Student: The target is a (2Fe-2S) ferredoxin domain-containing protein from Bacillaceae, with this sequence: MKQLNHPFTKQLFLCNGKSCSRNGAEDVTKAIRDEIRQVNAEHDIHTTKTLCNGKCQEGPIVIVYPEGIWYGGMTEEGGRKLIERIIGKTEQ

The starting minibinder is: MSENAKKIVEHFGHKAEEAKNEEEAQKIQMEFHESIRKEGPEAANEGAWEFMKKMAKVGLAEFN

In silico complex, binder last:
């Protein structure tokens, strides 16, 4: 067993608490994870599903590190575009 | 990771272990994110990684 040091350049925290789930957070999570796979970014971008993280009324919430940017009202298409934008920056 | 970021992760990780309900867990997560971002982007990224591993151990996150 090998302990990995911080291996990812990007981390997304995907709110899936009760309020975010009512706003489609599970569909958003799937779309983001599917896009990561489609663009072969599984080794660069980590996603974590979390319970509500403080802004669920504006959900679905996605938080991006290292930048610390909070996205509210996330949609499936918005999530896909976010991943595409991240990969464009990473591939420079 | 900076010493201050380590303290933030330990502090909020401990609070997450003691959270009694979703509302407490929500507040702890919000306060963590607000605190760790002040430490700069690299410390925040590393700290968030460590914090979420702790959250997963207590069932507050799904870390894959």
């Amino acid at each position: 067993m090998k302990q990995l040091n911080h291996p990812f350049t990007k981390q997304l925290f995907l709110c899936n608490g009760k309020s975010c789930s009512r706003n489609g957070a599970e569909d958003v999570t799937k779309a983001i994870r599917d896009e990561i796979r489609q663009v072969n970014a599984e080794h660069d971008i980590h996603t974590t599903k979390t319970l509500c993280n403080g802004k669920c009324q504006e959900g679905p919430i996605v938080i991006v590190y290292p930048e610390g940017i909070w996205y509210g009202g996330m949609t499936e298409e918005g999530g896909r575009k976010l991943i595409e934008r991240i990969i464009g920056k990473t591939e420079q | 990771m900076s010493e201050n970021a380590k303290k933030i992760v330990e502090h909020f990780g401990h609070k997450a272990e003691e959270a009694k309900n979703e509302e407490e867990a929500q507040k702890i997560q919000m306060e963590f994110h607000e605190s760790i971002r002040k430490e700069g982007p690299e410390a925040a990224n590393e700290g968030a990684w460590e914090f979420m591993k702790k959250m997963a151990k207590v069932g507050l996150a799904e870390f894959n």

Tutor: All the structures and effects we discuss are computed predictions, untested by experiment.

Student: What happens with the binder's Ile36 to Phe and Ala44 to Val?

Tutor: The modelled interaction gets much weaker. Ile36 in helix 2 and Ala44 in helix 3 both rest against the target's Tyr65, and the variant has no reliable placement. Larger side chains may crowd that ring, though either substitution could be responsible.

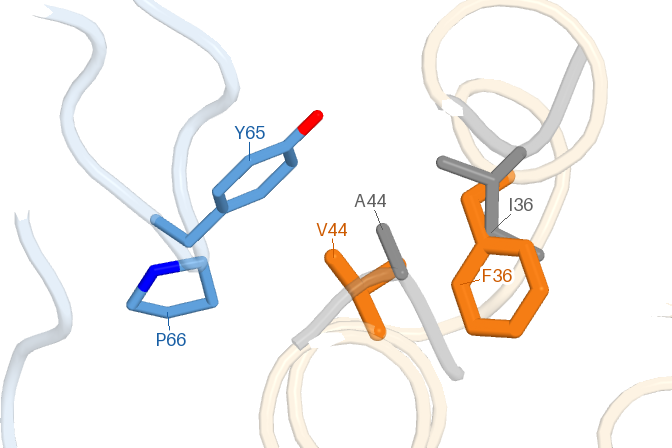
Ile36 to Phe and Ala44 to Val near the target's Tyr65 and Pro66, with old side chains gray, new ones orange and target residues blue. Dashes in these pictures mark polar contacts in a single prediction; the text counts only contacts that most of the models share.

Student: And Glu22 to Asp with Ala48 to Lys?

Tutor: That falls far behind in the prediction, with no dependable binding position. Glu22 in helix 2 only grazes the target, but Ala48 in helix 3 sits against its Phe13 and Tyr65. A long, charged lysine probably suits that aromatic patch poorly.

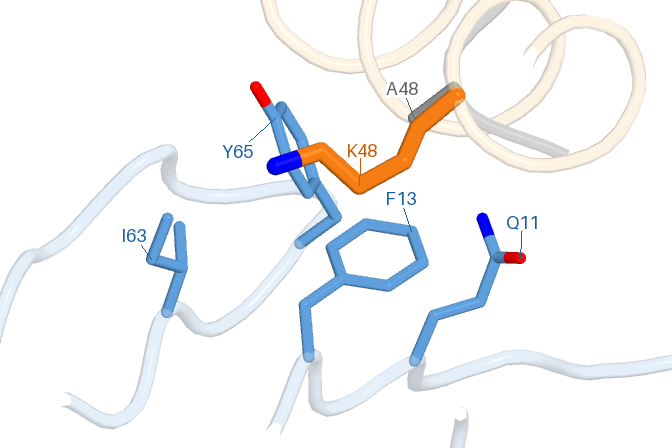
Ala48 to Lys, overlaid on the earlier pose, near the target's Phe13 and Tyr65.

Student: How about Ile36 to Tyr with Pro41 to Ile?

Tutor: The modelled interaction is far weaker. The original residues touch the target's Tyr65 and Pro66 respectively, while the variant cannot be placed with certainty. Both aromatics at position 36 accompany large losses, which suggests limited room without proving it.

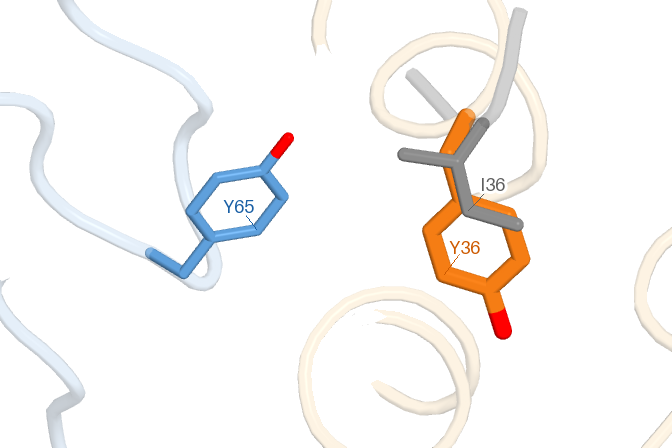
Ile36 to Tyr beside the target's Tyr65.

Student: What does Gln26 to Glu do?

Tutor: The prediction hardly moves, so the starting design remains the baseline. Both similarly shaped side chains reach from helix 2 to the target's Cys52 and Gly54, and the added charge seems to matter little.

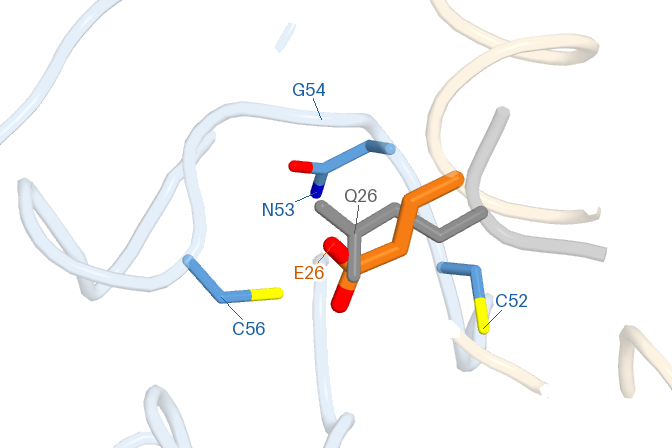
Gln26 to Glu near the target's Cys52 and Gly54.

Student: And Phe63 to Pro, in the binder's tail?

Tutor: It comes out ahead in the prediction and becomes the baseline. Phenylalanine lies against the target's His46 and Thr48, which proline only brushes. Binder helix 2 also trades contacts, gaining some with the target's Leu51 and losing a hydrogen bond to Cys52. Proline may stiffen the tail usefully, but the contacts offer no clear explanation.

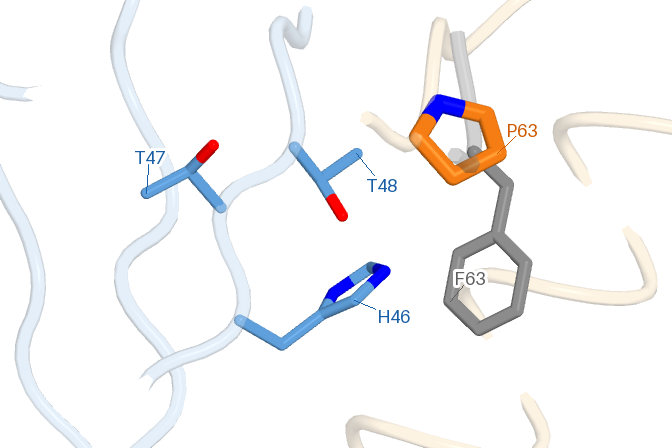
Phe63 to Pro beside the target's His46, Thr47 and Thr48.

Student: What about Met52 to Phe with Asn64 to Lys?

Tutor: The modelled interaction gets weaker. In helix 3, the new ring keeps the target's Phe13 but swaps Thr48 for Thr50. The terminal lysine retains a backbone hydrogen bond to the target's Thr47 while moving from Arg33 to His46. The binder's His33 also loses Phe13, so the pair may unsettle packing nearby.

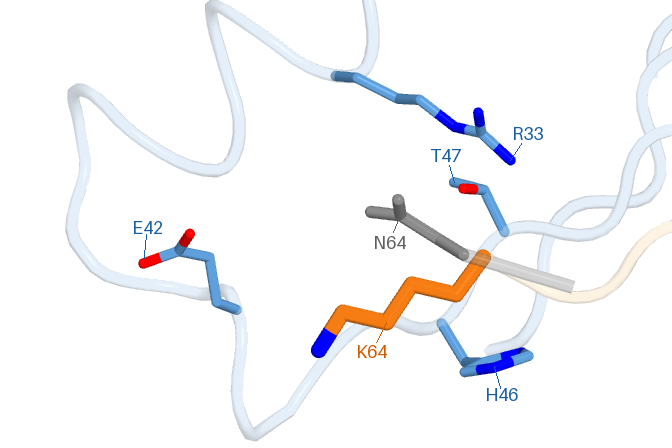
Asn64 to Lys near the target's Arg33, His46 and Thr47.

Student: How do Gln29 to Ile and Asn45 to His fare?

Tutor: Together they strengthen the modelled interaction, and both join the baseline. Ile29 in helix 2 stays against the target's Leu51, though it gives up a hydrogen bond. His45 in helix 3 keeps the hydrogen bonds to the target's Gln11, adds one to the Phe8 backbone, and extends its contact to His6, Lys10 and Tyr65. A ring that can both pack and hydrogen-bond plausibly suits this spot, but neither substitution is seen alone.

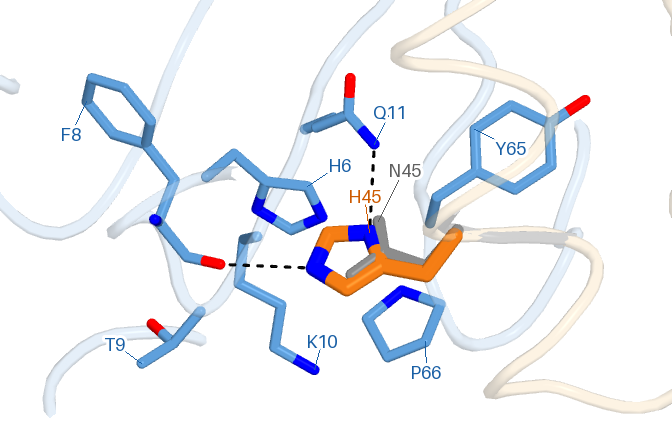
Asn45 to His among the target's His6, Phe8, Lys10, Gln11, Tyr65 and Pro66.

Student: What follows from Trp49 to Ser with Asn64 to Tyr?

Tutor: A much weaker modelled interaction. Trp49 in helix 3 spans the target's His6, Phe8, Gln11 and His46, whereas serine scarcely reaches Gln11. Tyr64 adds a hydrogen bond to the target's Arg37, but losing the broad indole surface likely outweighs it.

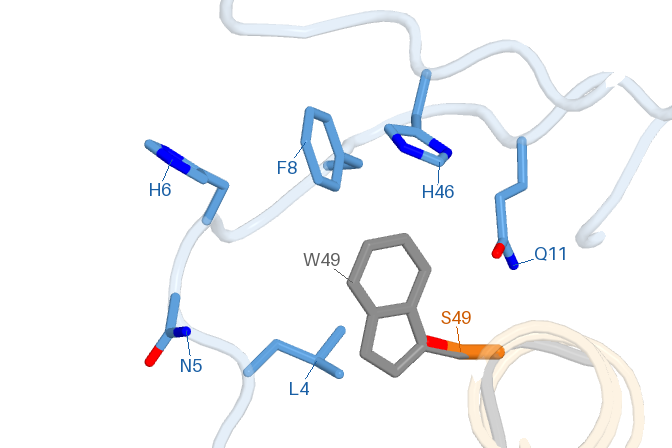
Trp49 to Ser near the target's His6, Phe8, Gln11 and His46.

Student: And Gln26 to Met?

Tutor: It comes out level in the prediction, so Gln26 stays. Both residues touch the target's Leu51, Cys52 and Asn53, and a greasier side chain brings no evident benefit.

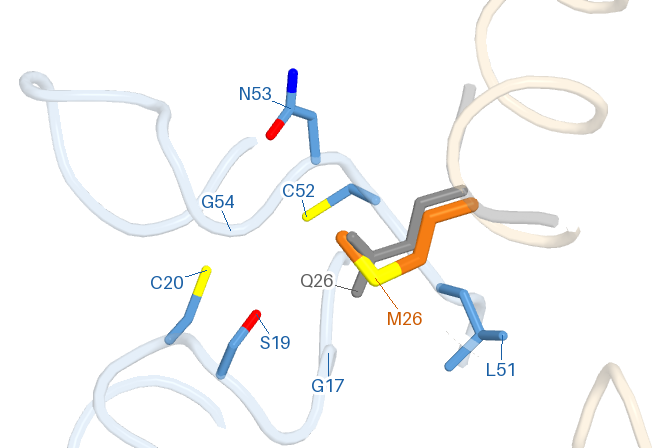
Gln26 to Met near the target's Leu51, Cys52 and Asn53.

Student: What about Ile36 to Ala?

Tutor: The modelled interaction is essentially unchanged, and the baseline stands. Alanine gives up most of the contact with the target's Tyr65, so isoleucine's packing there appears dispensable.

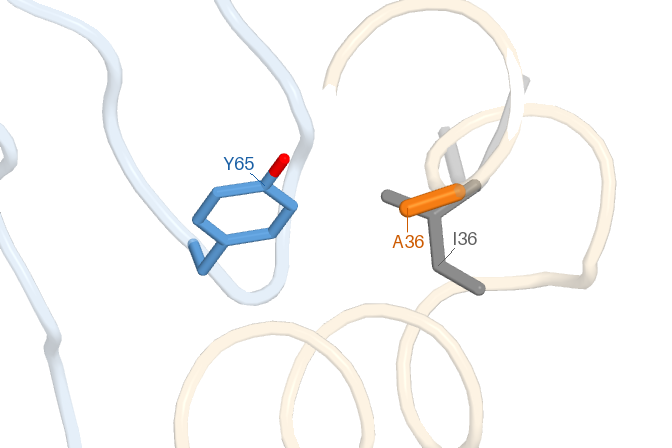
Ile36 to Ala beside the target's Tyr65.

Student: And Pro41 to Met, early in helix 3?

Tutor: The prediction is about even, and Pro41 stays. Methionine keeps the target's Pro66 and also reaches Glu67, showing that an extra contact need not help.

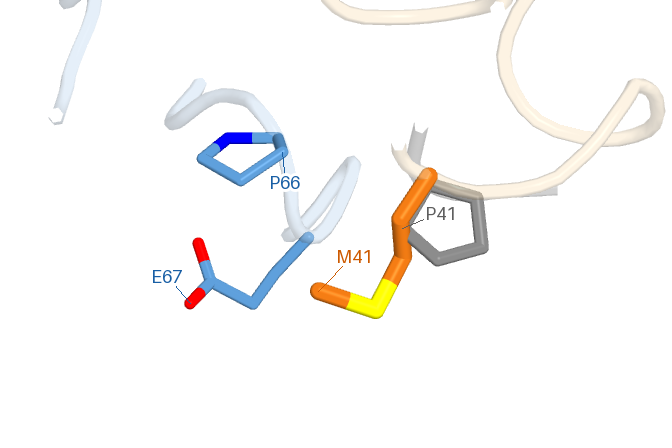
Pro41 to Met near the target's Pro66 and Glu67.

Student: How about Glu22 to Arg with Arg37 to Lys?

Tutor: They leave the modelled interaction much as it is, and neither is kept. Position 22 touches the target's Leu51 with either charge. Further along helix 2, lysine loses arginine's hydrogen bond to the target's Gly68 backbone and most contact with Trp70, at no apparent net cost.

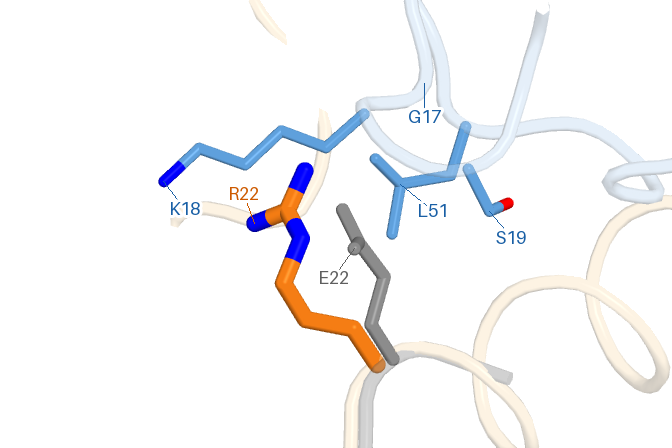
Glu22 to Arg near the target's Lys18 and Leu51.

Student: What do Pro41 to Asp and Leu60 to Pro do?

Tutor: They land far behind in the prediction, with no trustworthy placement. In the baseline, Pro41 meets the target's Pro66, and Leu60 in the tail skims Thr50 and Leu51. Aspartate may suit a nonpolar contact poorly, or proline may distort the tail where it runs along the target's strand.

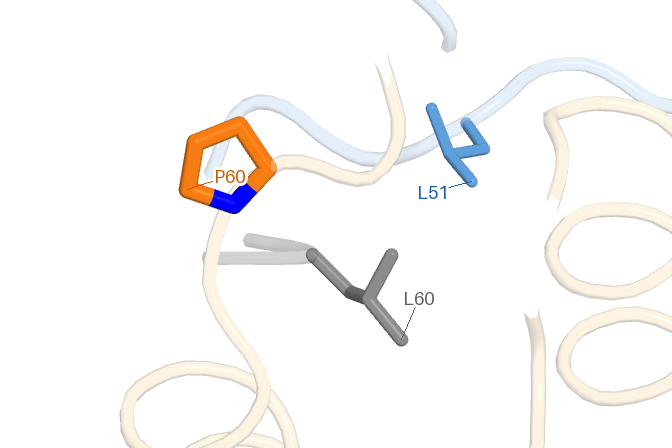
Leu60 to Pro, overlaid on the earlier pose, near the target's Leu51.

Student: And Glu50 to Arg, in helix 3?

Tutor: There is no real change in the prediction or to the baseline. Either residue only skims the target's Asn5, which probably explains why reversing the charge matters so little.

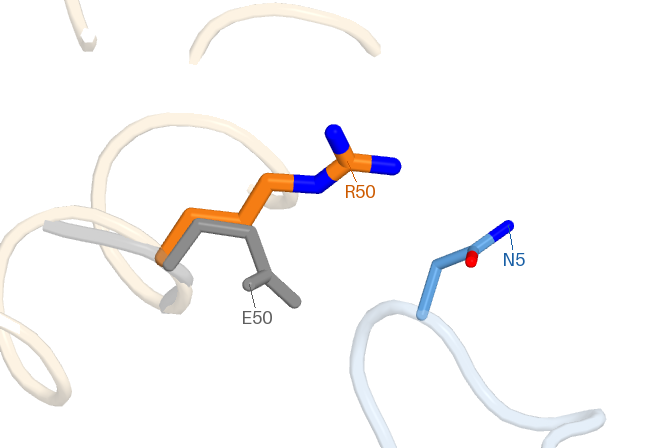
Glu50 to Arg near the target's Asn5.

Student: What about Glu34 to Ile, in helix 2?

Tutor: The modelled interaction holds steady, so Glu34 remains. Both side chains lean on the target's Trp70, and glutamate's carbon stem may already supply enough surface.

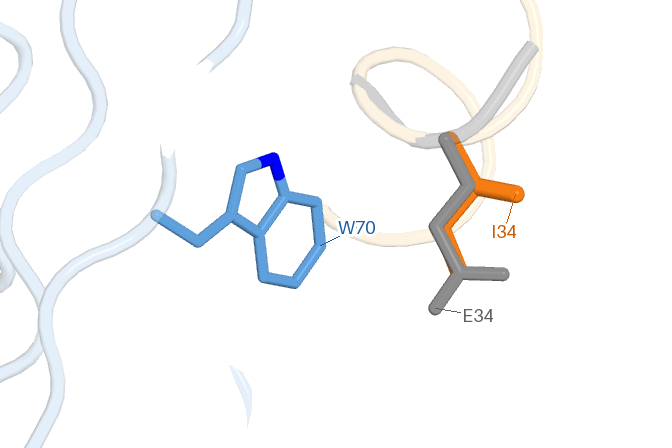
Glu34 to Ile beside the target's Trp70.

Student: How do Met1 to Tyr and Trp49 to Leu fare?

Tutor: The modelled interaction weakens sharply. Position 1 makes no lasting target contact either way. Leu49 keeps the target's Gln11 but loses His6, Phe8 and His46, and the binder's His45 loses a hydrogen bond to Gln11. Taken with the serine variant, this suggests that position 49 needs a broad ring, not just hydrophobicity.

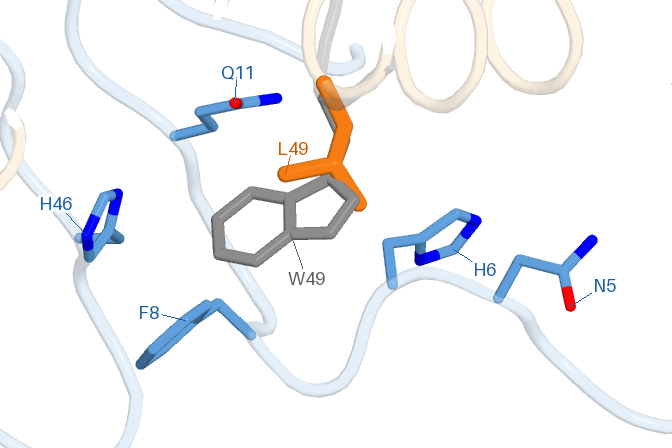
Trp49 to Leu near the target's His6, Phe8, Gln11 and His46.

Student: And Glu22 to Pro with Ala44 to Glu?

Tutor: This step trails far behind in the prediction. The original residues touch the target's Leu51 and Tyr65 respectively, and the variant finds no convincing position. Proline could disturb helix 2, while glutamate brings bulk and charge where valine also accompanies a large loss.

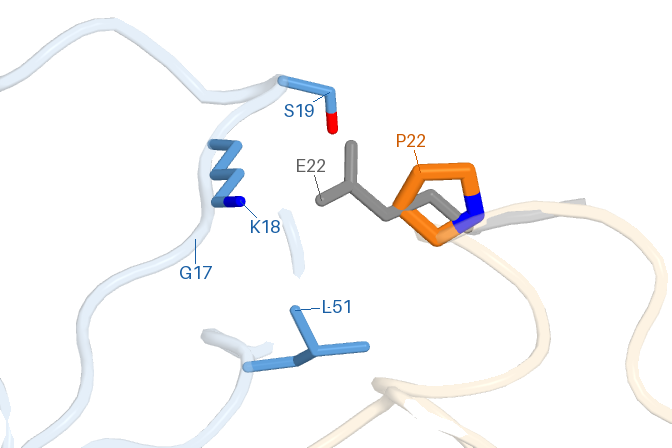
Glu22 to Pro, overlaid on the earlier pose, near the target's Lys18 and Leu51.

Student: What about Gln26 to Gly with Ala48 to Val?

Tutor: The modelled interaction gets stronger, and both enter the baseline. Glycine largely withdraws from the target's Leu51, Cys52 and Asn53. Valine keeps alanine's partners, Phe13 and Tyr65, and the binder's Trp49 gains the target's Asn5. Slightly more nonpolar bulk may fill the aromatic patch better, though glycine could contribute too.

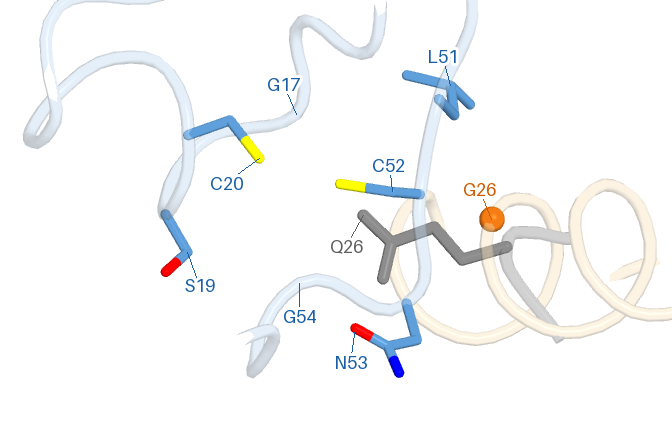
Gln26 to Gly near the target's Leu51, Cys52 and Asn53.

Student: Which design is best overall?

Tutor: The one carrying Phe63 to Pro, Gln29 to Ile, Asn45 to His, Gln26 to Gly and Ala48 to Val. It comes out far ahead of the start, with a confidently predicted interface: MSENAKKIVEHFGHKAEEAKNEEEAGKIIMEFHESIRKEGPEAAHEGVWEFMKKMAKVGLAEPN

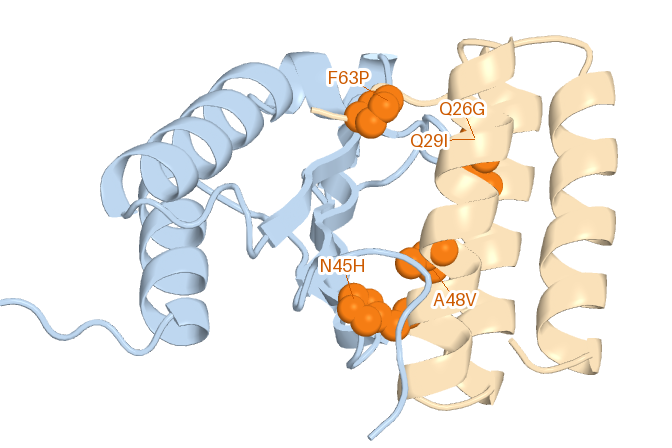
The final complex, with the target pale blue, the binder pale orange and side chains that differ from the start as orange spheres.

Student: So what does this target want from a binder?

Tutor: The predictions favor covering its Phe13 and Tyr65 with fitted side chains: a compact nonpolar one at binder position 48, alanine at 44 and methionine at 52. The binder's His33 also packs there and hydrogen-bonds to Tyr65, though it is never varied. Around the target's Phe8 and Gln11, they favor tryptophan's broad ring at 49 and a hydrogen-bonding histidine at 45, with Ile29 against the target's Leu51 elsewhere. In the tail, they favor proline at 63, between residues that make backbone hydrogen bonds to the target's Lys49 and Thr47.

Binder positions 26, 34 and 50 look tolerant. The predictions argue against shrinking Trp49, aromatics at 36, larger residues at 44, lysine at 48 and proline at 22 or 60, although each of those warnings comes from paired substitutions.